# Tuning a nanobody against a PemK/MazF family toxin

The target was a bacterial PemK/MazF family toxin from a type II toxin-antitoxin system.

Target sequence: MILPIQIVLASLKAGAVIRMNTVFPDGSSAIKRLIVLTNKNEELVLALTTTSNINSPKRDYGKEDIFIKANSEKAFNLDTYIQLNRVIPINTEKIKIDYHQHELIILGEISVHLLEQVYQSIEKSELIEQKFISLILEEKIK

Starting nanobody (VHH), numbered sequentially and not by an antibody scheme: DVQLVESGGGLVQPGGSLRLSCAASESITSFQSMAWYRQGPGEQRELVAVIQSDGDTHYADSVKGRFTISRDNAKNMVYLLMSNLRPEDTAVYYCNRLFDGPWGQGTQVTVSS

Here is the predicted structure of the unmutated complex.
């Protein structure tokens, strides 16, 4: 079912899970499940990437990465890590285009408990730029 | 997992009112955006109203000003108050999470003179 775009954008709050083609800072891209952290200014979404490749060398960068056991969260059917060394900024115009083209899928929301764990890890992060931490913590659900 | 049971439907004359109820088996309504959908005879299921986790509401254009979605988190309930009902509102009404979840049986609303 295609929902009205205004509802889609309003639903992209902290804890939302989306699947879309993601462009990384090095210019590479891959289809990823992302956990949305904020959509406060309606122009820019900040999100964390996840990976189910448990043998990835990137585990060495992410000692603080959060493990999700398969099927403990509805949006994640494989053992998965939330990668806390990456905040991906996504323009909302790209979200609109990809949603209308069926290239962005909304998978639901993570549990409140997991979202609280994500916030605690972000507050302690030395890898994420302070400007992003400030925006993310303003979105924090109490 | 979470079970949602719709009730409150019935036969009503044009211009009448009904309140639909949605009972959740868990306290999901306080943490999730919830929605009412409907499916008329031979039609696709469509979004009617949304209540977000922070209480913000959204409505389909066809029901704006006539329908009101609300929630009672202490009772794990979501409601749809329907006023000034029209024959085109005849449908099975479903409650669900905004993006995900299994469908219940729904509750039939029939608006007929």
């Amino acid at each position: 079912m295609i929902l009205p775009i205004q509802i889609v954008l309003a639903s992209l709050k902290a804890g939302a899970v989306i699947r879309m083609n993601t462009v990384f800072p090095d210019g590479s891209s891959a289809i990823k499940r992302l956990i949305v952290l904020t959509n406060k200014n309606e122009e820019l979404v900040l999100a964390l990437t996840t990976t189910s490749n448990i043998n990835s060398p990137k585990r060495d960068y992410g000692k603080e990465d959060i493990f999700i056991k398969a099927n403990s969260e509805k949006a994640f059917n494989l053992d998965t890590y939330i990668q806390l060394n990456r905040v991906i900024p996504i323009n909302t115009e790209k979200i609109k285009i990809d949603y209308h083209q069926h290239e962005l899928i909304i998978l639901g929301e993570i549990s409140v408990h997991l979202l609280e764990q994500v916030y605690q890890s972000i507050e302690k992060s030395e890898l994420i730029e302070q400007k992003f931490i400030s925006l993310i913590l303003e979105e924090k659900i109490k | 997992d979470v079970q949602l049971v719709e009730s409150g439907g019935g036969l009503v004359q044009p211009g009448g009112s009904l309140r639909l109820s949605c009972a959740a088996s868990e306290s999901i309504t306080s943490f999730q955006s919830m929605a009412w959908y409907r499916q008329g005879p031979g039609e696709q299921r469509e979004l009617v109203a949304v209540i977000q986790s922070d209480g913000d509401t959204h409505y389909a254009d066809s029901v704006k000003g006539r329908f009101t979605i609300s929630r009672d988190n202490a009772k794990n309930m979501v409601y749809l108050l329907m006023s000034n009902l029209r024959p085109e509102d005849t449908a099975v009404y479903y409650c669900n999470r905004l993006f995900d979840g299994p469908w219940g049986q729904g509750t039939q609303v029939t608006v007929s003179s």

All structures and effects described here were computed, not measured in experiments.

## Round 1: Positions 52, 58 and 98

The first round changed the nanobody's glutamine 52 to phenylalanine and histidine 58 to glutamate in CDR2, and leucine 98 to phenylalanine in CDR3. Gln52 had only grazed the target's Ala10, Ser11 and Lys13, His58 had brushed its Ala10, and Leu98 had rested against its Leu3 and Ile7.

Predicted binding improved greatly, and the variant became the parent sequence, the base for further mutations. Phe52 now sat firmly against the target's Ala10, Ser11 and Lys13, Glu58 met Ile7 and Ala10, and Phe98 added Ser11 to the leucine's contacts. Elsewhere, the binder's Leu47 reached target Ile7, its Ser33 backbone hydrogen-bonded to Glu109, and its Asp56 formed a salt bridge with Lys13. The rings probably covered the target's N-terminal helix more fully, though no one mutation could be credited.

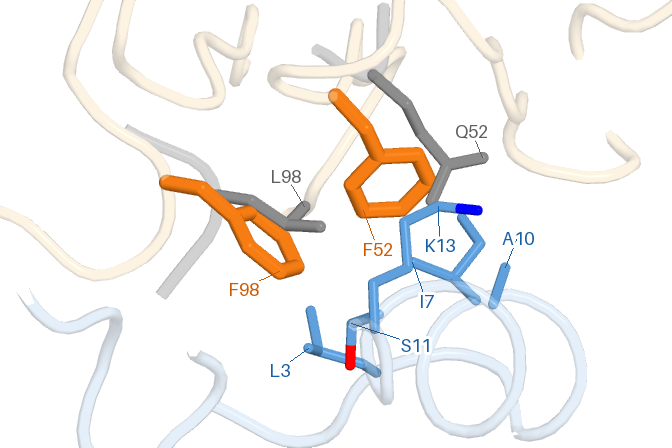
Glutamine 52 to phenylalanine and leucine 98 to phenylalanine, with old side chains in gray, new ones in orange, and target Leu3, Ile7, Ala10, Ser11 and Lys13 in blue. These views use one predicted model apiece and draw its polar contacts as dashes; the text goes by what most predictions agree on, which may be fewer bonds.

## Round 2: Positions 52, 100 and 101

Phenylalanine 52 to tryptophan came with two CDR3 mutations, aspartate 100 to glutamine and glycine 101 to glutamate. Phe52 had covered the target's Ala10, Ser11 and Lys13, while the other two had only skimmed its Lys74.

The combination reduced predicted binding and was dropped. Trp52 kept the same partners, Gln100 settled against target Lys74, and Glu101 hardly reached it. The binder gained a salt bridge from Asp1 to Lys74 and hydrogen bonds to the target backbone, but its Phe31, Arg45 and Asp54 lost their packing against Val112, Met1 and Lys13, respectively. Those losses may have outweighed the new polar contacts.

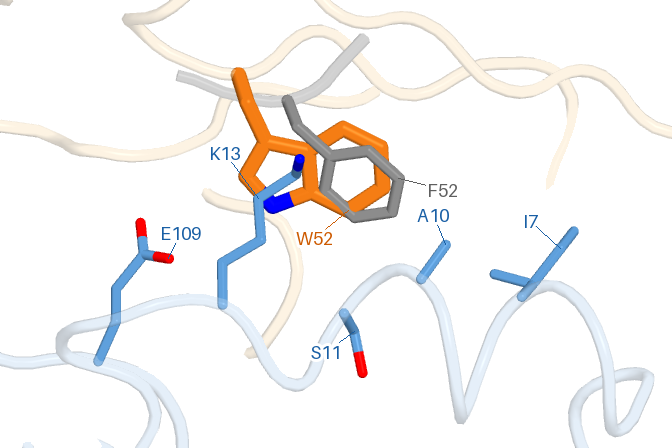
Phenylalanine 52 to tryptophan, beside target Ile7, Ala10, Ser11, Lys13 and Glu109.

## Round 3: Position 98

Mutating phenylalanine 98 to tyrosine added a hydroxyl to the CDR3 ring that lay against the target's Leu3, Ile7 and Ser11.

Predicted binding was sharply reduced, so Phe98 stayed. The variant had no reliable pose from which to read contacts. Plausibly, this largely hydrophobic site lacked either room for the hydroxyl or a well-placed partner to make up for the water it would shed.

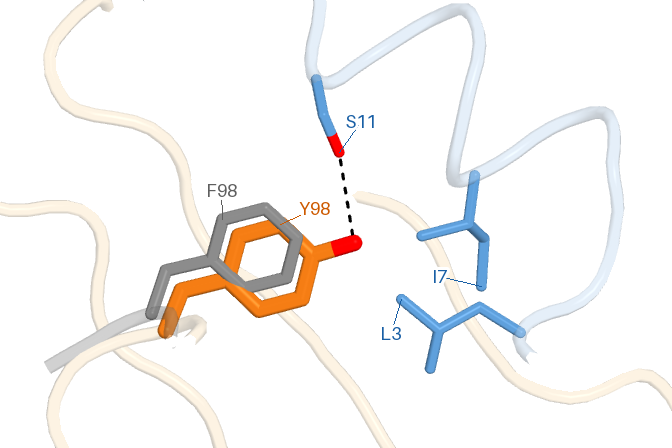
Phenylalanine 98 to tyrosine, with target Leu3, Ile7 and Ser11.

## Round 4: Positions 52, 54 and 99

This round combined phenylalanine 52 to leucine and aspartate 54 to threonine in CDR2 with phenylalanine 99 to tryptophan in CDR3. Phe52 had lain over target Ala10, Ser11 and Lys13, Asp54 had formed a salt bridge with that lysine, and Phe99 had touched the target's strand residues Ile106 and Gly108.

A large reduction in predicted binding left the parent sequence in place, and no dependable complex emerged. Losing a ring, removing a charge or crowding the strand could each have been responsible.

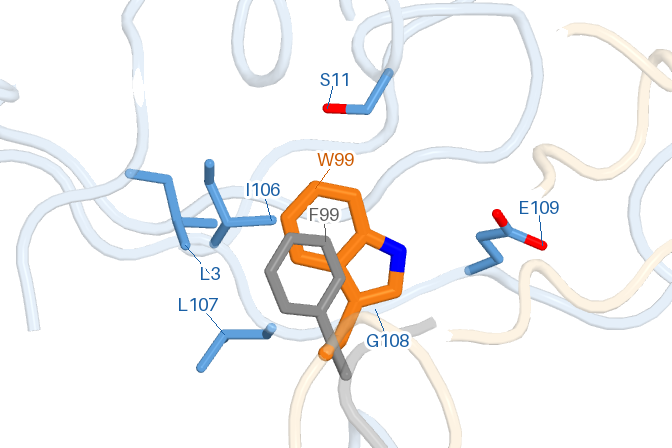
Phenylalanine 99 to tryptophan, near target Leu3, Ser11 and Ile106 through Glu109.

## Round 5: Position 54

Aspartate 54 to glutamate lengthened the CDR2 side chain that leaned on target Lys13 and paired with its charge.

Predicted binding was reduced, and the aspartate was kept. Glu54 still touched the lysine, but the salt bridge was gone. The extra methylene probably carried the carboxylate out of position, suggesting that reach mattered as well as charge.

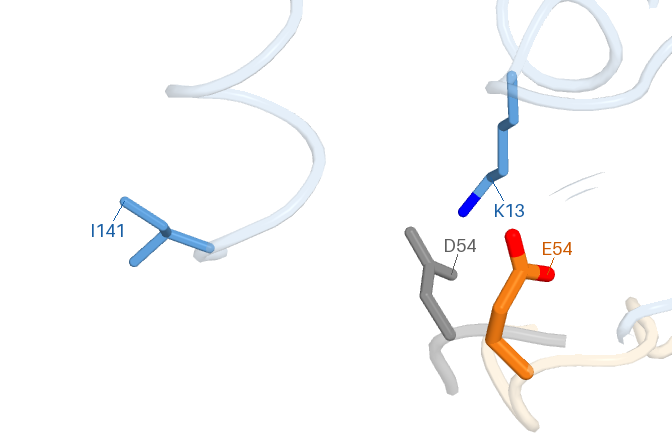
Aspartate 54 to glutamate, with target Lys13 and Ile141.

## Round 6: Position 99

In CDR3, phenylalanine 99 to valine put a small, branched side chain where a ring had contacted the target's Ile106 and Gly108.

This improved predicted binding, and Val99 entered the parent sequence. It held on to Ile106 but let go of Gly108, while the binder's Trp103 gained a contact with target Met1. A compact hydrophobic residue may have let this side of the nanobody settle more comfortably.

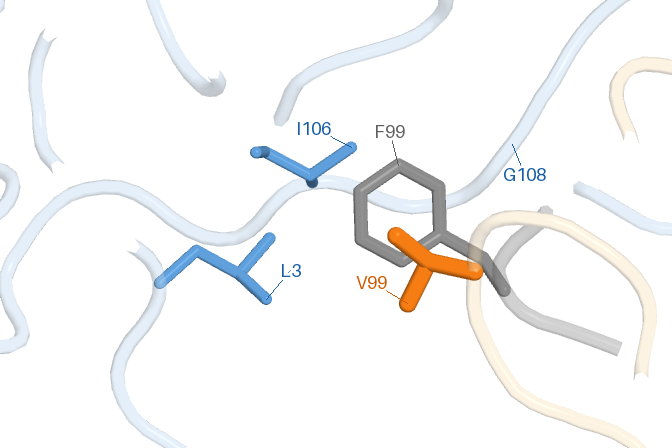
Phenylalanine 99 to valine, alongside target Leu3, Ile106 and Gly108.

## Round 7: Position 33

Next came serine 33 to phenylalanine in CDR1. The serine had hydrogen-bonded to target Glu109 through both its backbone and its side chain.

Predicted binding fell steeply, and the mutation was discarded. The nanobody could not be placed with confidence. A phenyl ring cannot replace the hydroxyl's hydrogen bond, and its bulk may also have pushed the backbone away from the glutamate.

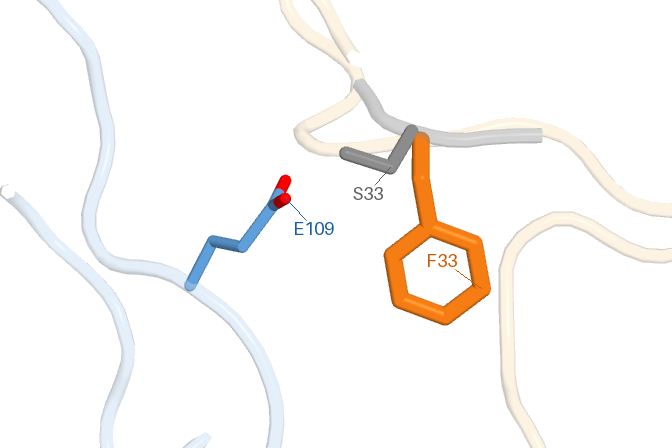
Serine 33 to phenylalanine, laid onto the parent's pose beside target Glu109.

## Round 8: Position 33 again

Serine 33 to methionine replaced the same hydrogen-bonding partner of target Glu109 with a flexible, nonpolar chain.

Here too predicted binding was greatly reduced, with no trustworthy pose, and Ser33 remained. Since flexibility did not help, the site probably needed small size, a hydroxyl, or both.

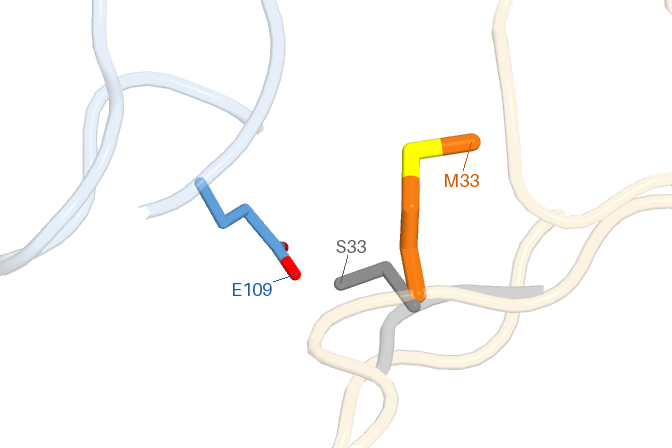
Serine 33 to methionine, overlaid on the parent's pose with target Glu109.

## Round 9: Positions 33, 52 and 53

Serine 33 to arginine was joined by phenylalanine 52 to alanine and serine 53 to valine. Ser33 had bonded to target Glu109, which Ser53 in CDR2 only brushed, and Phe52 had covered the target's Ala10, Ser11 and Lys13.

Together they strongly reduced predicted binding, and none was kept. No convincing arrangement was found. Arginine can pair with glutamate, but it may have been too long for the serine's place, while alanine stripped away most of the contact surface at position 52. These effects could not be separated from that of the valine.

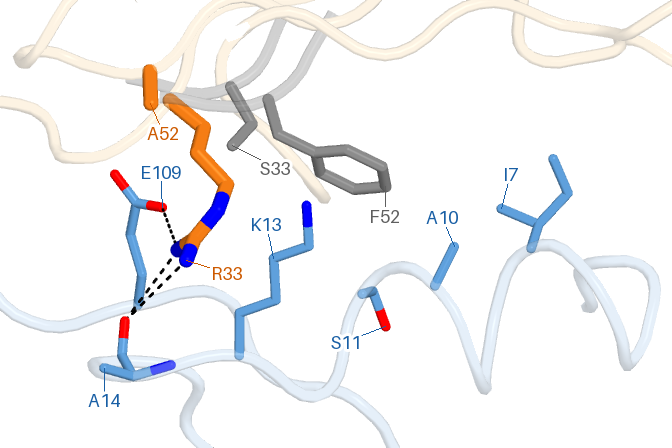
Serine 33 to arginine and phenylalanine 52 to alanine, with target Ile7, Ala10, Ser11, Lys13, Ala14 and Glu109.

## Round 10: Positions 32, 58 and 101

Each CDR received a mutation: glutamine 32 to asparagine, glutamate 58 to tyrosine and glycine 101 to threonine. Gln32 had grazed target Glu109, Glu58 had rested on the target's Ile7 and Ala10, and Gly101 had lacked a consistent partner.

Predicted binding was much reduced, so the parent sequence stood. Without a credible pose, the cause stayed uncertain. Tyrosine might have crowded the helix, or threonine might have restricted a CDR3 bend that glycine allowed.

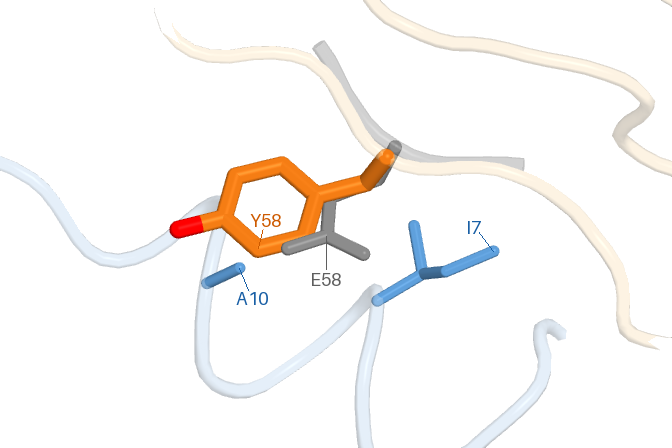
Glutamate 58 to tyrosine, next to target Ile7 and Ala10.

## Round 11: Position 31

Phenylalanine 31 to leucine trimmed a CDR1 residue that made only glancing contact with the target's Glu109 and Val112.

Predicted binding was essentially unchanged, and the parent sequence kept Phe31. Leu31 made no lasting contact, which suggested that the ring had contributed little in this setting.

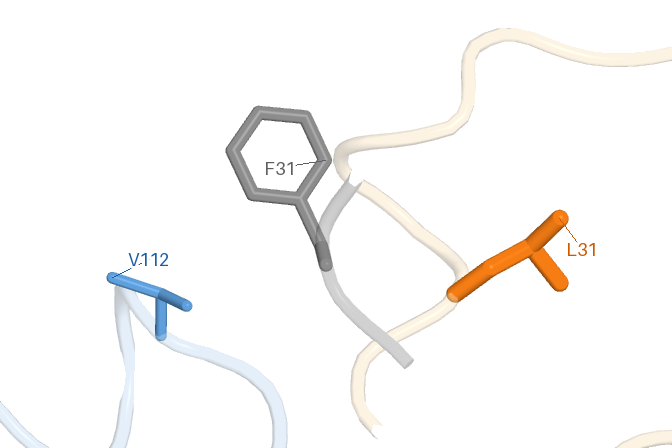
Phenylalanine 31 to leucine, near target Val112.

## Round 12: Position 53

Serine 53 to glutamate placed a negative charge at a CDR2 position that had lightly touched target Glu109.

The result was reduced predicted binding, and the variant was set aside. Glu53 found no stable partner, perhaps because the two glutamates repelled each other. The binder's Gln32 gained contacts with target Glu109 and the Ile110 backbone, and its Asp100 backbone bonded to Lys74, but these did not compensate.

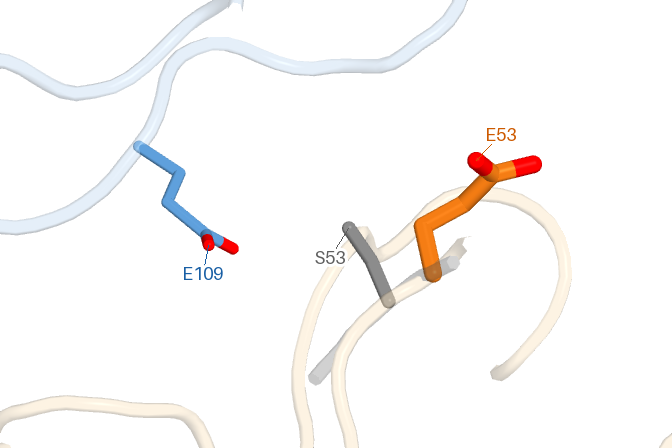
Serine 53 to glutamate, with target Glu109.

## Round 13: Position 32

Glutamine 32 to phenylalanine swapped a polar CDR1 side chain, in marginal contact with target Glu109, for an aromatic one.

Predicted binding improved, making this the new parent sequence. Phe32 lay against Ser111 in a target loop. Its flat, rigid ring probably offered a steadier packing surface than the flexible glutamine had.

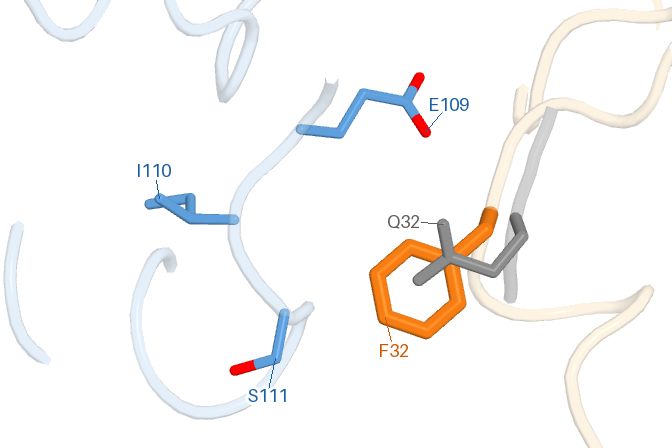
Glutamine 32 to phenylalanine, beside target Glu109, Ile110 and Ser111.

## Round 14: Positions 29, 31 and 53

Three side chains shrank: threonine 29 to serine and phenylalanine 31 to glycine in CDR1, and serine 53 to alanine in CDR2. In this parent, Thr29 had no regular partner, Phe31 rested on target Val112, and Ser53 skimmed target Glu109.

The set improved predicted binding, and all three mutations were carried forward. Their own contacts did not explain why, since Gly31 only grazed Val112 and the other two made no persistent contact. The binder's Phe32, however, now also pressed against target Glu109 and Ile110. Smaller neighbors may have allowed that ring to seat more fully.

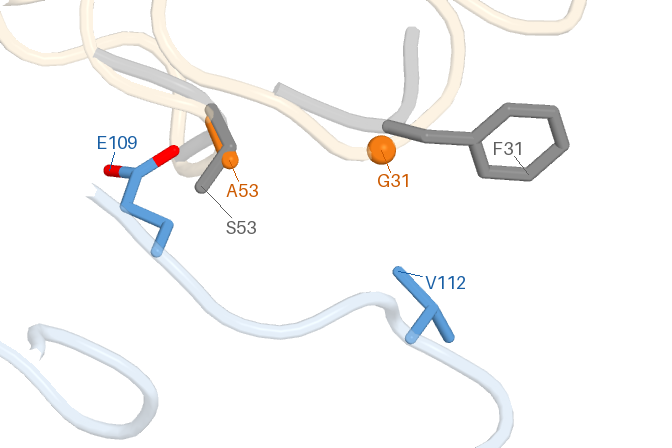
Phenylalanine 31 to glycine and serine 53 to alanine, with target Glu109 and Val112.

## Round 15: Position 50

Valine 50 to threonine exchanged a methyl group for a hydroxyl in a CDR2 residue that just reached target Ile7.

Predicted binding was severely reduced, no reliable pose was obtained, and Val50 was retained. So light a contact did not account for so large an effect. The valine may have supported the hydrophobic surface around the binder's Leu47, Phe52 and Phe98, where a polar group would be costly.

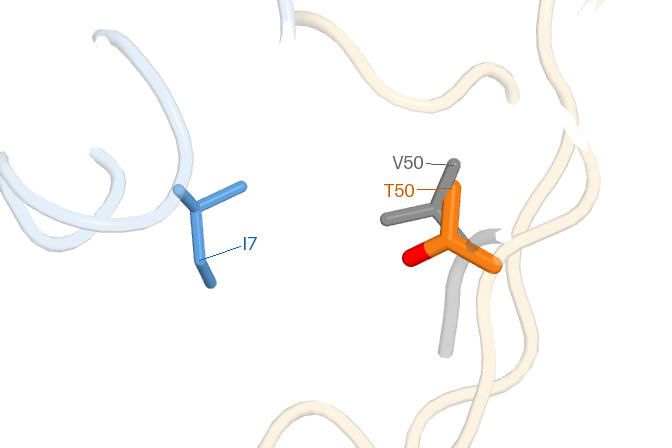
Valine 50 to threonine, near target Ile7.

## What this target wants from a binder

The best design overall came from round 14, with greatly improved predicted binding over the start and a confidently modelled interface. Its new residues were Ser29, Gly31, Phe32, Phe52, Ala53, Glu58, Phe98 and Val99.

Final sequence: DVQLVESGGGLVQPGGSLRLSCAASESISSGFSMAWYRQGPGEQRELVAVIFADGDTEYADSVKGRFTISRDNAKNMVYLLMSNLRPEDTAVYYCNRFVDGPWGQGTQVTVSS

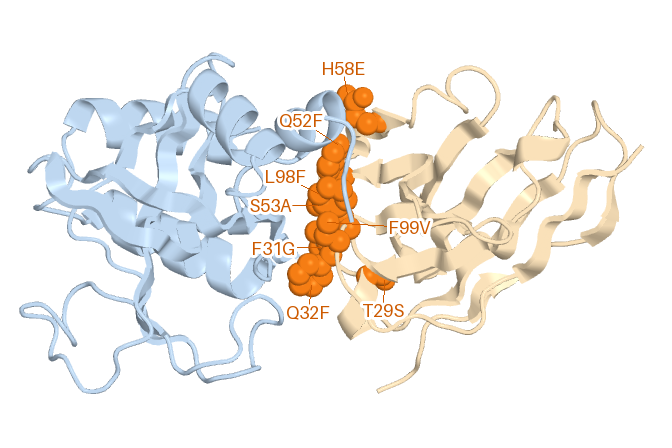
The whole final complex, with the target in pale blue, the binder in pale orange and side chains that differ from the start as orange spheres.

The predictions favored a mostly hydrophobic cover for the target's N-terminal region. On the binder, Phe98 lay over Leu3, Ile7 and Ser11, and Phe52 over Ala10, Ser11 and Lys13, with Glu58 alongside the helix, although these three were introduced only as a group. The framework extended the cover, with Tyr37 and Arg45 on target Met1 and Leu47 on Leu3 and Ile7.

Around that patch, they favored short polar side chains: binder Ser33 to hydrogen-bond with target Glu109, and binder Asp54 and Asp56 to pair with Lys13. Along the target's strand and adjoining loop, the preference was for a compact valine at binder position 99 against Ile106, and a phenylalanine at 32, with small residues nearby, across Glu109 to Ser111.

On the same computed evidence, the changes to avoid in the binder were an added hydroxyl at 50 or 98, a bulky residue at 33, a longer acid at 54, and a negative charge at 53 beside the target's Glu109.